Student: What surface does the binder cover on this target, a WbqC-like protein from Croceicoccus?

The target sequence is: MLSLSIMQPYLFPYLGYFQVINASDIFFSYDNAQYMKGGYVNRNKIHPSGGTSWFALPVSSSPVNTPINQKSYADRSKRDSLLQRLQNCYRKAPHQSDIVNLVDLCLTHPSDNVAELNTYSIKQICAFLGISTPVRNVSEINFHGNSGQDKVLSICKAQNAGAYINPIGGAGLYDRSAFATHGIELQFLKSHLPRYQQFGSDWFPSLSIIDVMMFNSASEIRELLECYDLA

The starting minibinder is: MDEKEFEALYNLILDNFSADGGITITKEELRAIARELFDYVKENGKGASVKHKQKNFTLEVFEKDGKIYADYTVFDENQ

Co-folded model of the target and the binder:
Amino acid sequence: MLSLSIMQPYLFPYLGYFQVINASDIFFSYDNAQYMKGGYVNRNKIHPSGGTSWFALPVSSSPVNTPINQKSYADRSKRDSLLQRLQNCYRKAPHQSDIVNLVDLCLTHPSDNVAELNTYSIKQICAFLGISTPVRNVSEINFHGNSGQDKVLSICKAQNAGAYINPIGGAGLYDRSAFATHGIELQFLKSHLPRYQQFGSDWFPSLSIIDVMMFNSASEIRELLECYDLA
Amino acid sequence: MDEKEFEALYNLILDNFSADGGITITKEELRAIARELFDYVKENGKGASVKHKQKNFTLEVFEKDGKIYADYTVFDENQ
């Protein structure tokens, strides 16, 4: 039974995002979703000493309804600034050098397109973590439907999928009976991230994968990728 | 006319929320909230804007150049 998942292309997403990718037979970057500035498309959180902090790559001005794959990152020098900031903030982290190099690879991508850079970065991190799931773009698929669920069902049919996997947070947005009517099993992933060492004494479970990779080896993270339930 | 515009706005919000792992809400709750915000903006006309704060996100609906739009901010509690 082929399983698939669909999520907006986040900038350096949290571990649960990669758990969803790893649990799926194919993953789709929702690159033609409307850009919403308050999401995780151009920003995420890290934990330097002294508390959590946002990082962001600024985006160019555009009309309100612009899709993510028509948005551009502004000012390439901000990529260098972000890299320098990560190098400084995590200088005492056990894997700092390797992870700074990985982020450098992601941020030297030649495109300014937000969806392209984010999806490239997701693929590079998947390769680093040993996740072999194919990553494709929703914009490459012919589908129909004007809501999230109808669109997902259309994509599942086009891909001949028997299951759809979504983060548990979205459970209230989907009807199992609608999926069952189409012969598709709806599954929700609930992450159970064990505590790992972070800077400071407080614990923050929803940081960017960058923080996780700074403190855990790739082999340790491959074990963390299995720390979830499907419901 | 207004119902068609509302449905377009609601479907846009639902589409984005469905692909955003940080949002927790039911379709029934979302539709009720979207209806409230939409009706407020239609009633108040040019330049109107209103926000609704939930535990893990804030939804904004606003008028610009004769059209009604949505945006949202996600908090990372459910990421």
């Amino acid at each position: 039974m082929l399983s698939l998942s669909i999520m907006q292309p986040y900038l350096f997403p949290y571990l649960g995002y990669f758990q969803v990718i790893n649990a799926s037979d194919i993953f789709f970057s929702y690159d033609n979703a409307q850009y919403m500035k308050g999401g995780y498309v151009n920003r995420n959180k890290i934990h330097p000493s002294g508390g959590t902090s946002w990082f962001a790559l600024p985006v160019s001005s555009s009309p309100v309804n612009t899709p993510i794959n028509q948005k551009s990152y502004a000012d390439r020098s901000k990529r260098d600034s972000l890299l320098q900031r990560l190098q400084n903030c995590y200088r005492k982290a056990p894997h700092q050098s390797d992870i700074v190099n990985l982020v450098d690879l992601c941020l030297t991508h030649p495109s300014d397109n937000v969806a392209e850079l984010n999806t490239y970065s997701i693929k590079q991190i998947c390769a680093f973590l040993g996740i072999s799931t194919p990553v494709r773009n929703v914009s490459e698929i012919n589908f129909h439907g004007n809501s999230g669920q109808d669109k997902v069902l259309s994509i599942c049919k086009a891909q001949n999928a028997g299951a759809y996997i979504n983060p548990i947070g979205g459970a209230g947005l989907y009807d199992r009976s609608a999926f069952a009517t189409h012969g598709i099993e709806l599954q929700f992933l609930k992450s159970h991230l064990p505590r790992y060492q972070q800077f400071g004494s407080d614990w923050f479970p929803s940081l960017s994968i960058i923080d996780v990779m700074m403190f855990n080896s790739a082999s340790e993270i491959r074990e963390l990728l299995e720390c979830y339930d499907l419901a | 006319m207004d119902e068609k515009e509302f449905e377009a706005l609601y479907n846009l919000i639902l589409d984005n929320f469905s692909a955003d792992g940080g949002i927790t809400i039911t379709k029934e709750e979302l539709r009720a909230i979207a209806r409230e915000l939409f009706d407020y903006v239609k009633e108040n006309g040019k330049g109107a804007s209103v926000k609704h704060k939930q535990k893990n996100f804030t939804l904004e609906v606003f008028e610009k150049d004769g059209k009604i739009y949505a945006d949202y901010t996600v908090f990372d509690e459910n990421q």

Tutor: It covers target strands and loops around Gln8, Tyr30 and Gln34 to Tyr40, plus the stretches near Lys151 and Leu173, mainly using its first helix and third strand. All structures and binding effects here are model predictions, not experimental findings.

Student: Take p.Asp15Gln, in the binder's first helix. Asp15 hydrogen-bonds to target Tyr30 and forms a salt bridge with Lys151. What is the net effect?

Tutor: A large predicted loss, with no reliable placement of the binder. Glutamine is longer and uncharged, so losing the pairing with Lys151 is a likely cause.

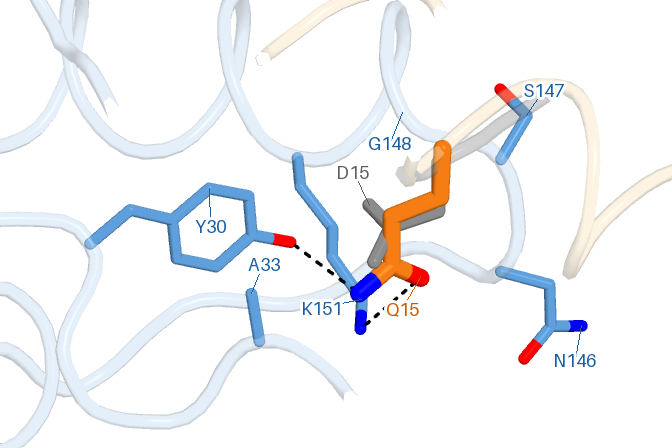
The p.Asp15Gln change near target Tyr30 and Lys151, with the old side chain gray, the new one orange and target residues blue. Here and below, any dashes link polar atoms that lie close in one sampled model; only those that persist from model to model count as bonds in the text.

Student: Neighbouring Leu14 rests against target Ser147 and Leu173. How would you characterise p.Leu14Lys?

Tutor: Predicted binding is severely impaired, and no convincing pose emerges. A charge probably suits the greasy Leu173 poorly.

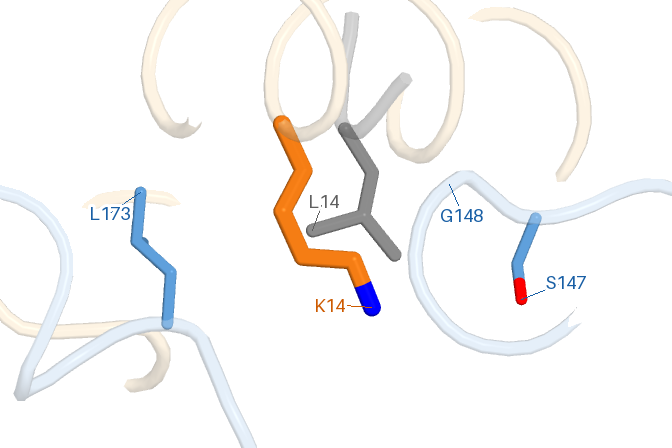
The p.Leu14Lys change beside target Ser147 and Leu173.

Student: In the third strand, Tyr72 hydrogen-bonds to target Gln8, touches Met36 and pairs backbones with Gly38. Would p.Tyr72Trp hurt the grip?

Tutor: Yes, it is expected to weaken greatly, leaving the pose uncertain. The larger ring may not fit beside the paired backbones.

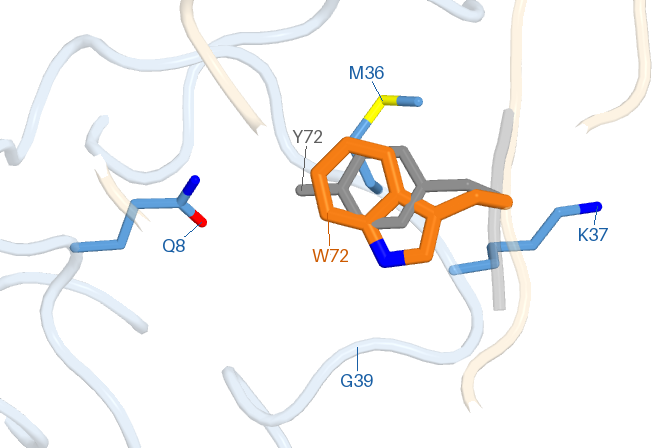
The p.Tyr72Trp change near target Gln8 and Met36.

Student: Helix residue Asn11 leans on target Asn146. What comes of p.Asn11Gln?

Tutor: A net loss in computed binding. Gln11 hydrogen-bonds to Ser147 instead, while contacts with target Met7 and Ser206 disappear elsewhere. The local contacts don't explain the loss.

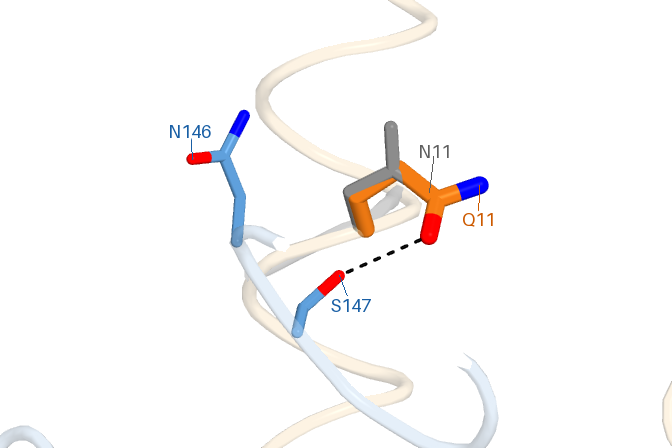
The p.Asn11Gln change beside target Asn146 and Ser147.

Student: How does p.Ile25Asn/p.Leu30Tyr/p.Asp76Pro/p.Gln79Lys fare? Ile25 grazes the target and Leu30 makes no lasting contact. In the tail, Asp76 pairs with target Lys45, and Gln79 meets Tyr14, Tyr40 and Ser206.

Tutor: Modelled binding is badly impaired, with no dependable pose. Proline cannot keep the salt bridge, but any of these changes could be responsible.

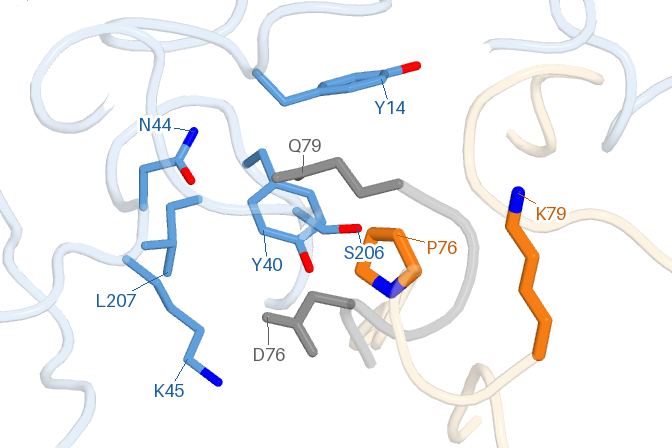
The p.Asp76Pro/p.Gln79Lys changes laid onto the earlier pose, near target Tyr40, Lys45 and Ser206.

Student: Would p.Asn16Met/p.Asp20His/p.Lys64Tyr/p.Asp71His hurt? In the helix, Asn16 bonds to target Gln8 and Asp20 to Tyr10. In the strands, Lys64 brushes target Val64, and Asp71 touches Met36 and bonds to Lys37's backbone.

Tutor: Yes, the predicted grip is much weaker. His20 keeps its bond and Tyr64 makes no stable contact, but Met16 and His71 lose their hydrogen bonds, and binder Ala19 unpairs from Gln8. Those losses may together loosen the interface.

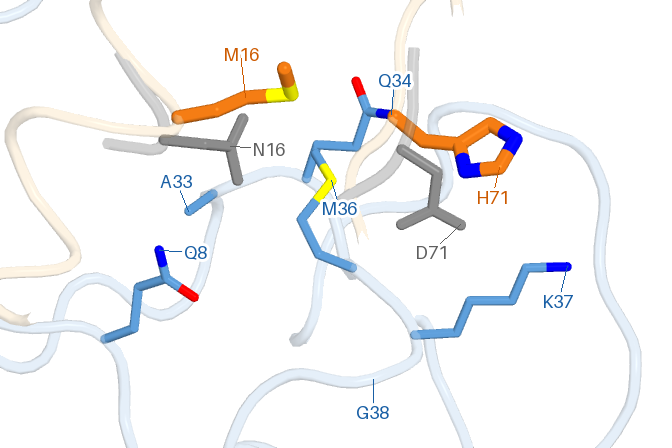
The p.Asn16Met/p.Asp71His changes near target Gln8, Met36 and Lys37.

Student: Third-strand Val74 pairs backbones with target Gly38 and lies against Tyr40. What is the net effect of p.Val74Ile?

Tutor: A predicted gain, so this becomes the working design. Both contacts persist, and binder Asp20 now packs against Tyr10. Isoleucine keeps the branching that strands favor, and its extra carbon may fit Tyr40 more snugly.

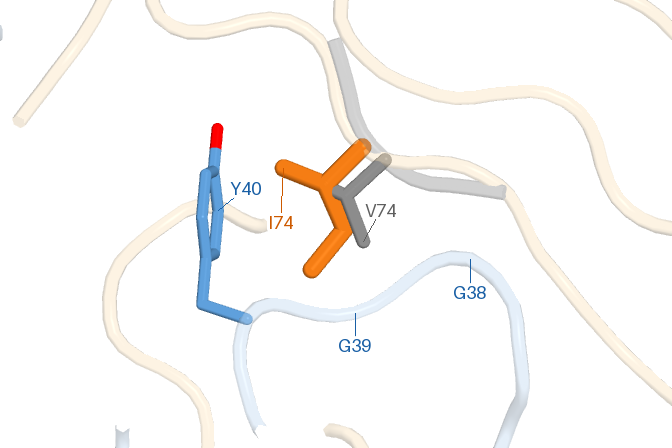
The p.Val74Ile change beside target Gly38 and Tyr40.

Student: Characterise p.Asn16Trp/p.Ile25Gly/p.Lys27Tyr/p.Ala70Tyr. Asn16 meets target Gln8 and Met36, while second-helix Lys27 pairs backbones with Gly172 and touches Leu173. Ile25 and Ala70 only skim the surface.

Tutor: Expected binding is heavily impaired, and the binder finds no credible position. The new rings could crowd the interface, though no single change can be blamed.

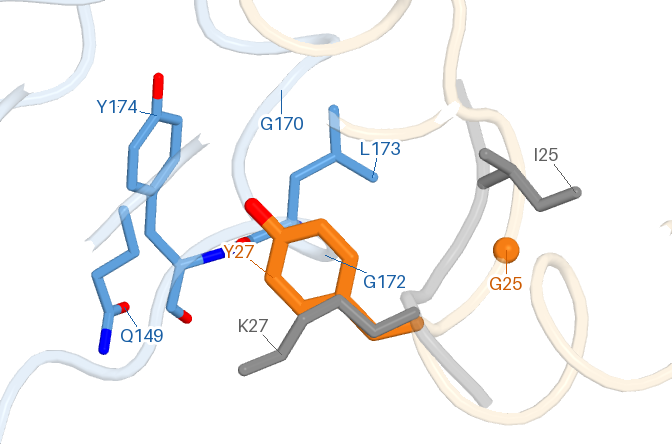
The p.Lys27Tyr/p.Ile25Gly changes laid onto the earlier pose, near target Gly172 and Leu173.

Student: Would p.Phe17Leu/p.Ala19Phe/p.Gly22Gln/p.Phe75Asp hurt? Helix residue Ala19 sits by target Tyr30 and pairs backbones with Gln8. Phe17 grazes Leu173, loop residue Gly22 grazes Tyr10, and Phe75 has no regular partner.

Tutor: No, it should improve the grip, and all four join Ile74 in the working design. Phe19 reaches target Ile6, Tyr30, Gly148, Lys151 and Val152, apparently filling a largely nonpolar pocket. Gln22 lies against Tyr14 and Tyr40, while Leu17 and Asp75 add no contacts. Binder Gly21 trades its bond to Tyr10 for one to Gly169, and Tyr72 loses its bond to Gln8. This design alone cannot apportion the credit.

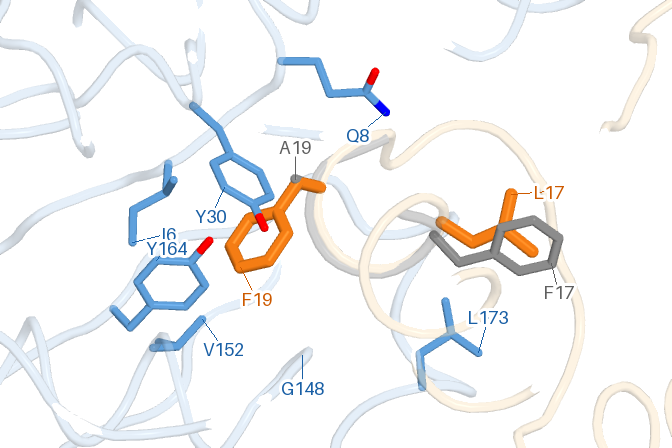
The p.Ala19Phe/p.Phe17Leu changes near target Ile6, Tyr30, Val152 and Leu173.

Student: Asn11 now just brushes target Ser147. What does p.Asn11Phe do overall?

Tutor: No real net effect is predicted, so Asn11 stays. Phe11 packs against Ser147 and bonds to it through the backbone, but extra contact at this edge seems to bring little.

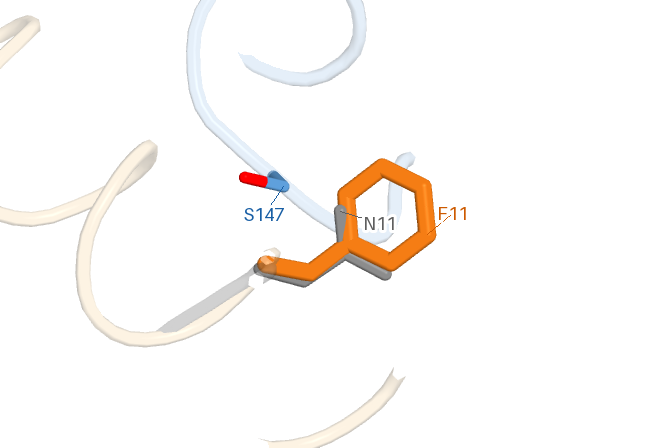
The p.Asn11Phe change beside target Ser147.

Student: Leu17 hardly reaches target Leu173. How does p.Leu17Asn turn out?

Tutor: Computed binding is sharply impaired. Asn17 touches just as little, but the backbone bonds from binder Phe19 to Gln8 and Gly21 to Gly169 vanish. Asparagine is polar and poor in helices, so it may unsettle the helix end that presents them.

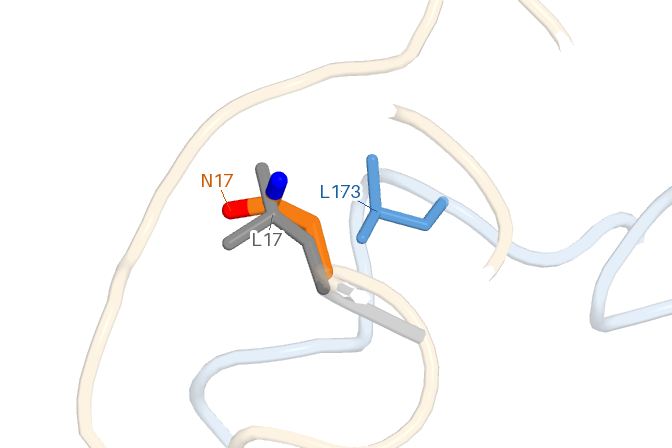
The p.Leu17Asn change beside target Leu173.

Student: Would p.Leu12Asn/p.Asp15Glu/p.Gly21Ala/p.Tyr69Ile hurt? Leu12 covers target Gln34 and Met36, Asp15 holds Tyr30, Gly148 and Lys151, Gly21 bonds to Gly169, and third-strand Tyr69 covers Val64 and Asn65.

Tutor: Yes, a far weaker grip is predicted. Glu15 keeps the salt bridge but loses Gly148, and Ala21 bonds to Tyr10 and Tyr14 instead of Gly169. Asn12 bonds to Gln34 but leaves Met36, and Ile69 leaves Asn65. The new hydrogen bonds apparently don't compensate for the lost fit.

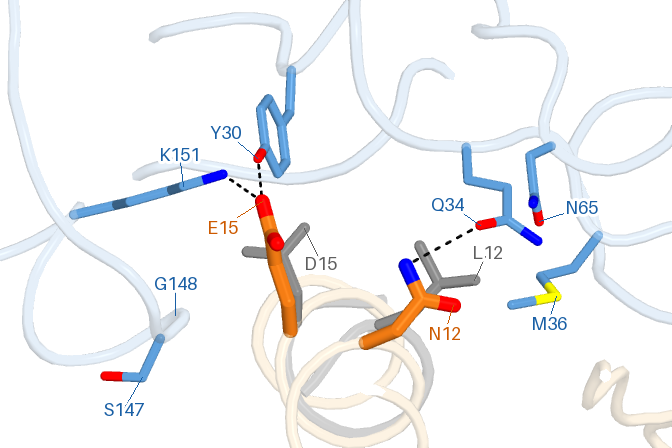
The p.Asp15Glu/p.Leu12Asn changes near target Tyr30, Gln34, Met36 and Lys151.

Student: What is the net effect of p.Phe19His/p.Thr24Gly/p.Lys64Glu/p.Thr73Ser? Phe19 occupies the pocket, Thr73 touches target Gly38, and Thr24 and Lys64 make glancing contacts.

Tutor: A large modelled loss. His19 hydrogen-bonds to Tyr164 and Ile6's backbone but gives up Gly148, Lys151, Val152 and the Gln8 pairing. The other three keep their contacts, so a polar ring in the pocket is the main suspect, though unproven.

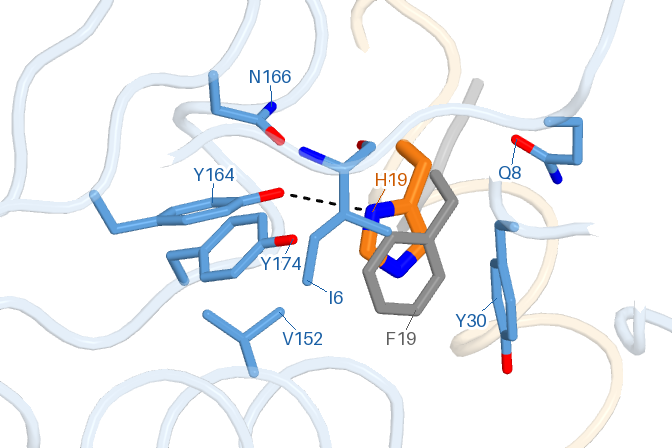
The p.Phe19His change near target Ile6, Tyr30, Val152 and Tyr164.

Student: Characterise p.Asp15Ser/p.Phe19Gln/p.Lys27Arg/p.Tyr69Met. Asp15 and Lys27 form salt bridges with target Lys151 and Asp175, Phe19 fills the pocket, and Tyr69 covers Val64 and Asn65.

Tutor: Predicted binding is greatly impaired. Both salt bridges go, although Arg27 gains bonds to Gln149 and Leu173. Gln19 keeps only Tyr30 and Met69 only Val64. Charge pairing and packing probably both suffer.

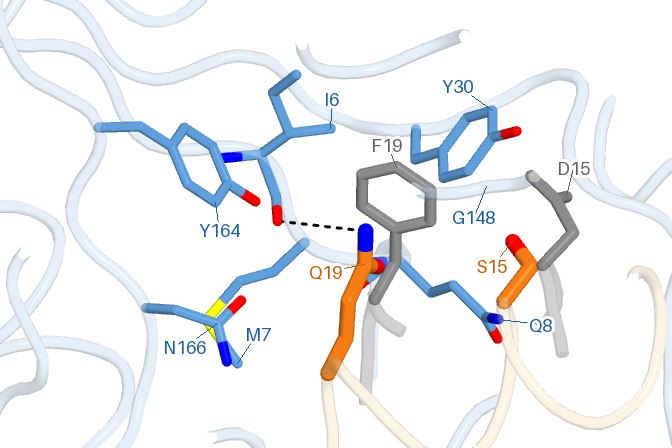
The p.Phe19Gln/p.Asp15Ser changes near target Ile6, Gln8 and Tyr30.

Student: Would p.Phe19Met alone hurt, replacing the ring that spans target Ile6 to Val152?

Tutor: Yes, it is expected to weaken binding. Met19 keeps Ile6, Tyr30, Gly148 and Gln8 but misses Lys151 and Val152, and binder Gly21 lets go of Gly169. This isolates position 19 and suggests that the pocket needs the ring's bulk as well as its nonpolar character.

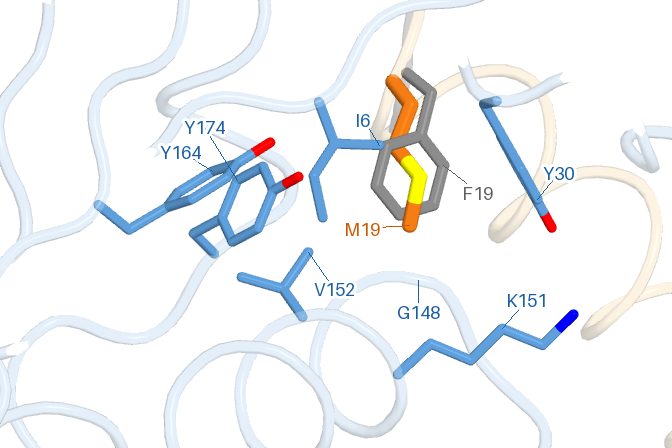
The p.Phe19Met change near target Ile6, Tyr30, Lys151 and Val152.

Student: Gln22 lies against target Tyr14 and Tyr40. What comes of p.Gln22Met?

Tutor: A net loss in predicted binding. Met22 touches both tyrosines, but binder Gly21 again loses Gly169. Glutamine may hold this loop in a better shape, though the contacts don't show how.

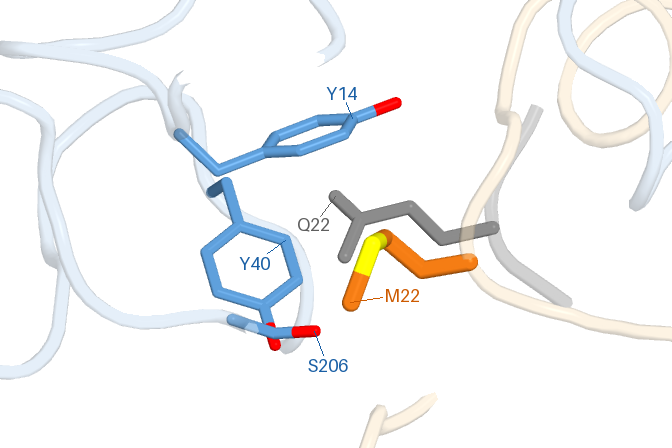
The p.Gln22Met change beside target Tyr14 and Tyr40.

Student: How does p.Leu12Met/p.Leu17Val/p.Phe19Gly/p.Thr73Asp fare? Leu12 covers target Gln34 and Met36, Leu17 skims Leu173, Phe19 fills the pocket, and Thr73 touches Gly38.

Tutor: Modelled binding is strongly impaired. Met12 keeps its partners, Val17 packs against Leu173, and Asp73 gains a salt bridge with Arg43, but Gly19 retains only the Gln8 pairing. The emptied pocket plausibly outweighs the gains, though the changes aren't separated.

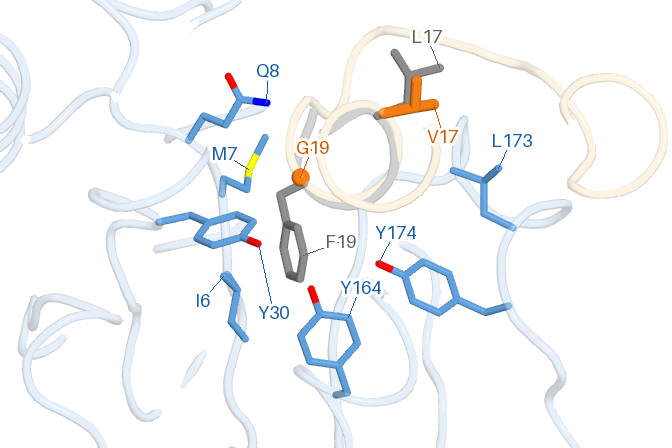
The p.Phe19Gly/p.Leu17Val changes near target Gln8, Tyr30 and Leu173.

Student: Which design is best overall?

Tutor: The one carrying p.Phe17Leu/p.Ala19Phe/p.Gly22Gln/p.Val74Ile/p.Phe75Asp. It is predicted to bind far better than the start, with a confidently modelled interface.

Its sequence is: MDEKEFEALYNLILDNLSFDGQITITKEELRAIARELFDYVKENGKGASVKHKQKNFTLEVFEKDGKIYADYTIDDENQ

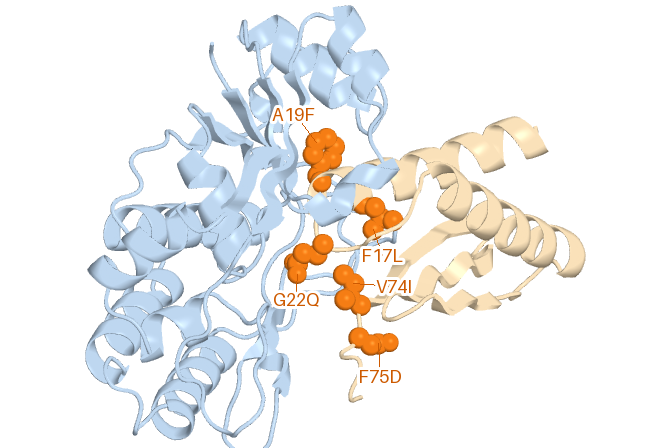
The final complex, with the target pale blue, the binder pale orange and side chains that differ from the start as orange spheres.

Student: So what does this target want from a binder?

Tutor: In the first helix, the predictions favor phenylalanine at 19 for the pocket by target Ile6, Tyr30 and Val152, aspartate at 15 for Lys151, leucine at 14 against Leu173, and leucine over asparagine at 17. In the following loop, they favor glutamine at 22 and an intact bond from Gly21 to target Gly169. In the third strand, they favor tyrosine at 72 and isoleucine at 74, both pairing backbones with target Gly38. Binder Asn16, Lys27, Asp71 and Asp76 add polar contacts, but were never changed alone.

They argue against a charge at 14, losing the charge at 15, tryptophan at 72, and smaller or polar residues at 19. A new hydrogen bond or salt bridge does not by itself mean better predicted binding.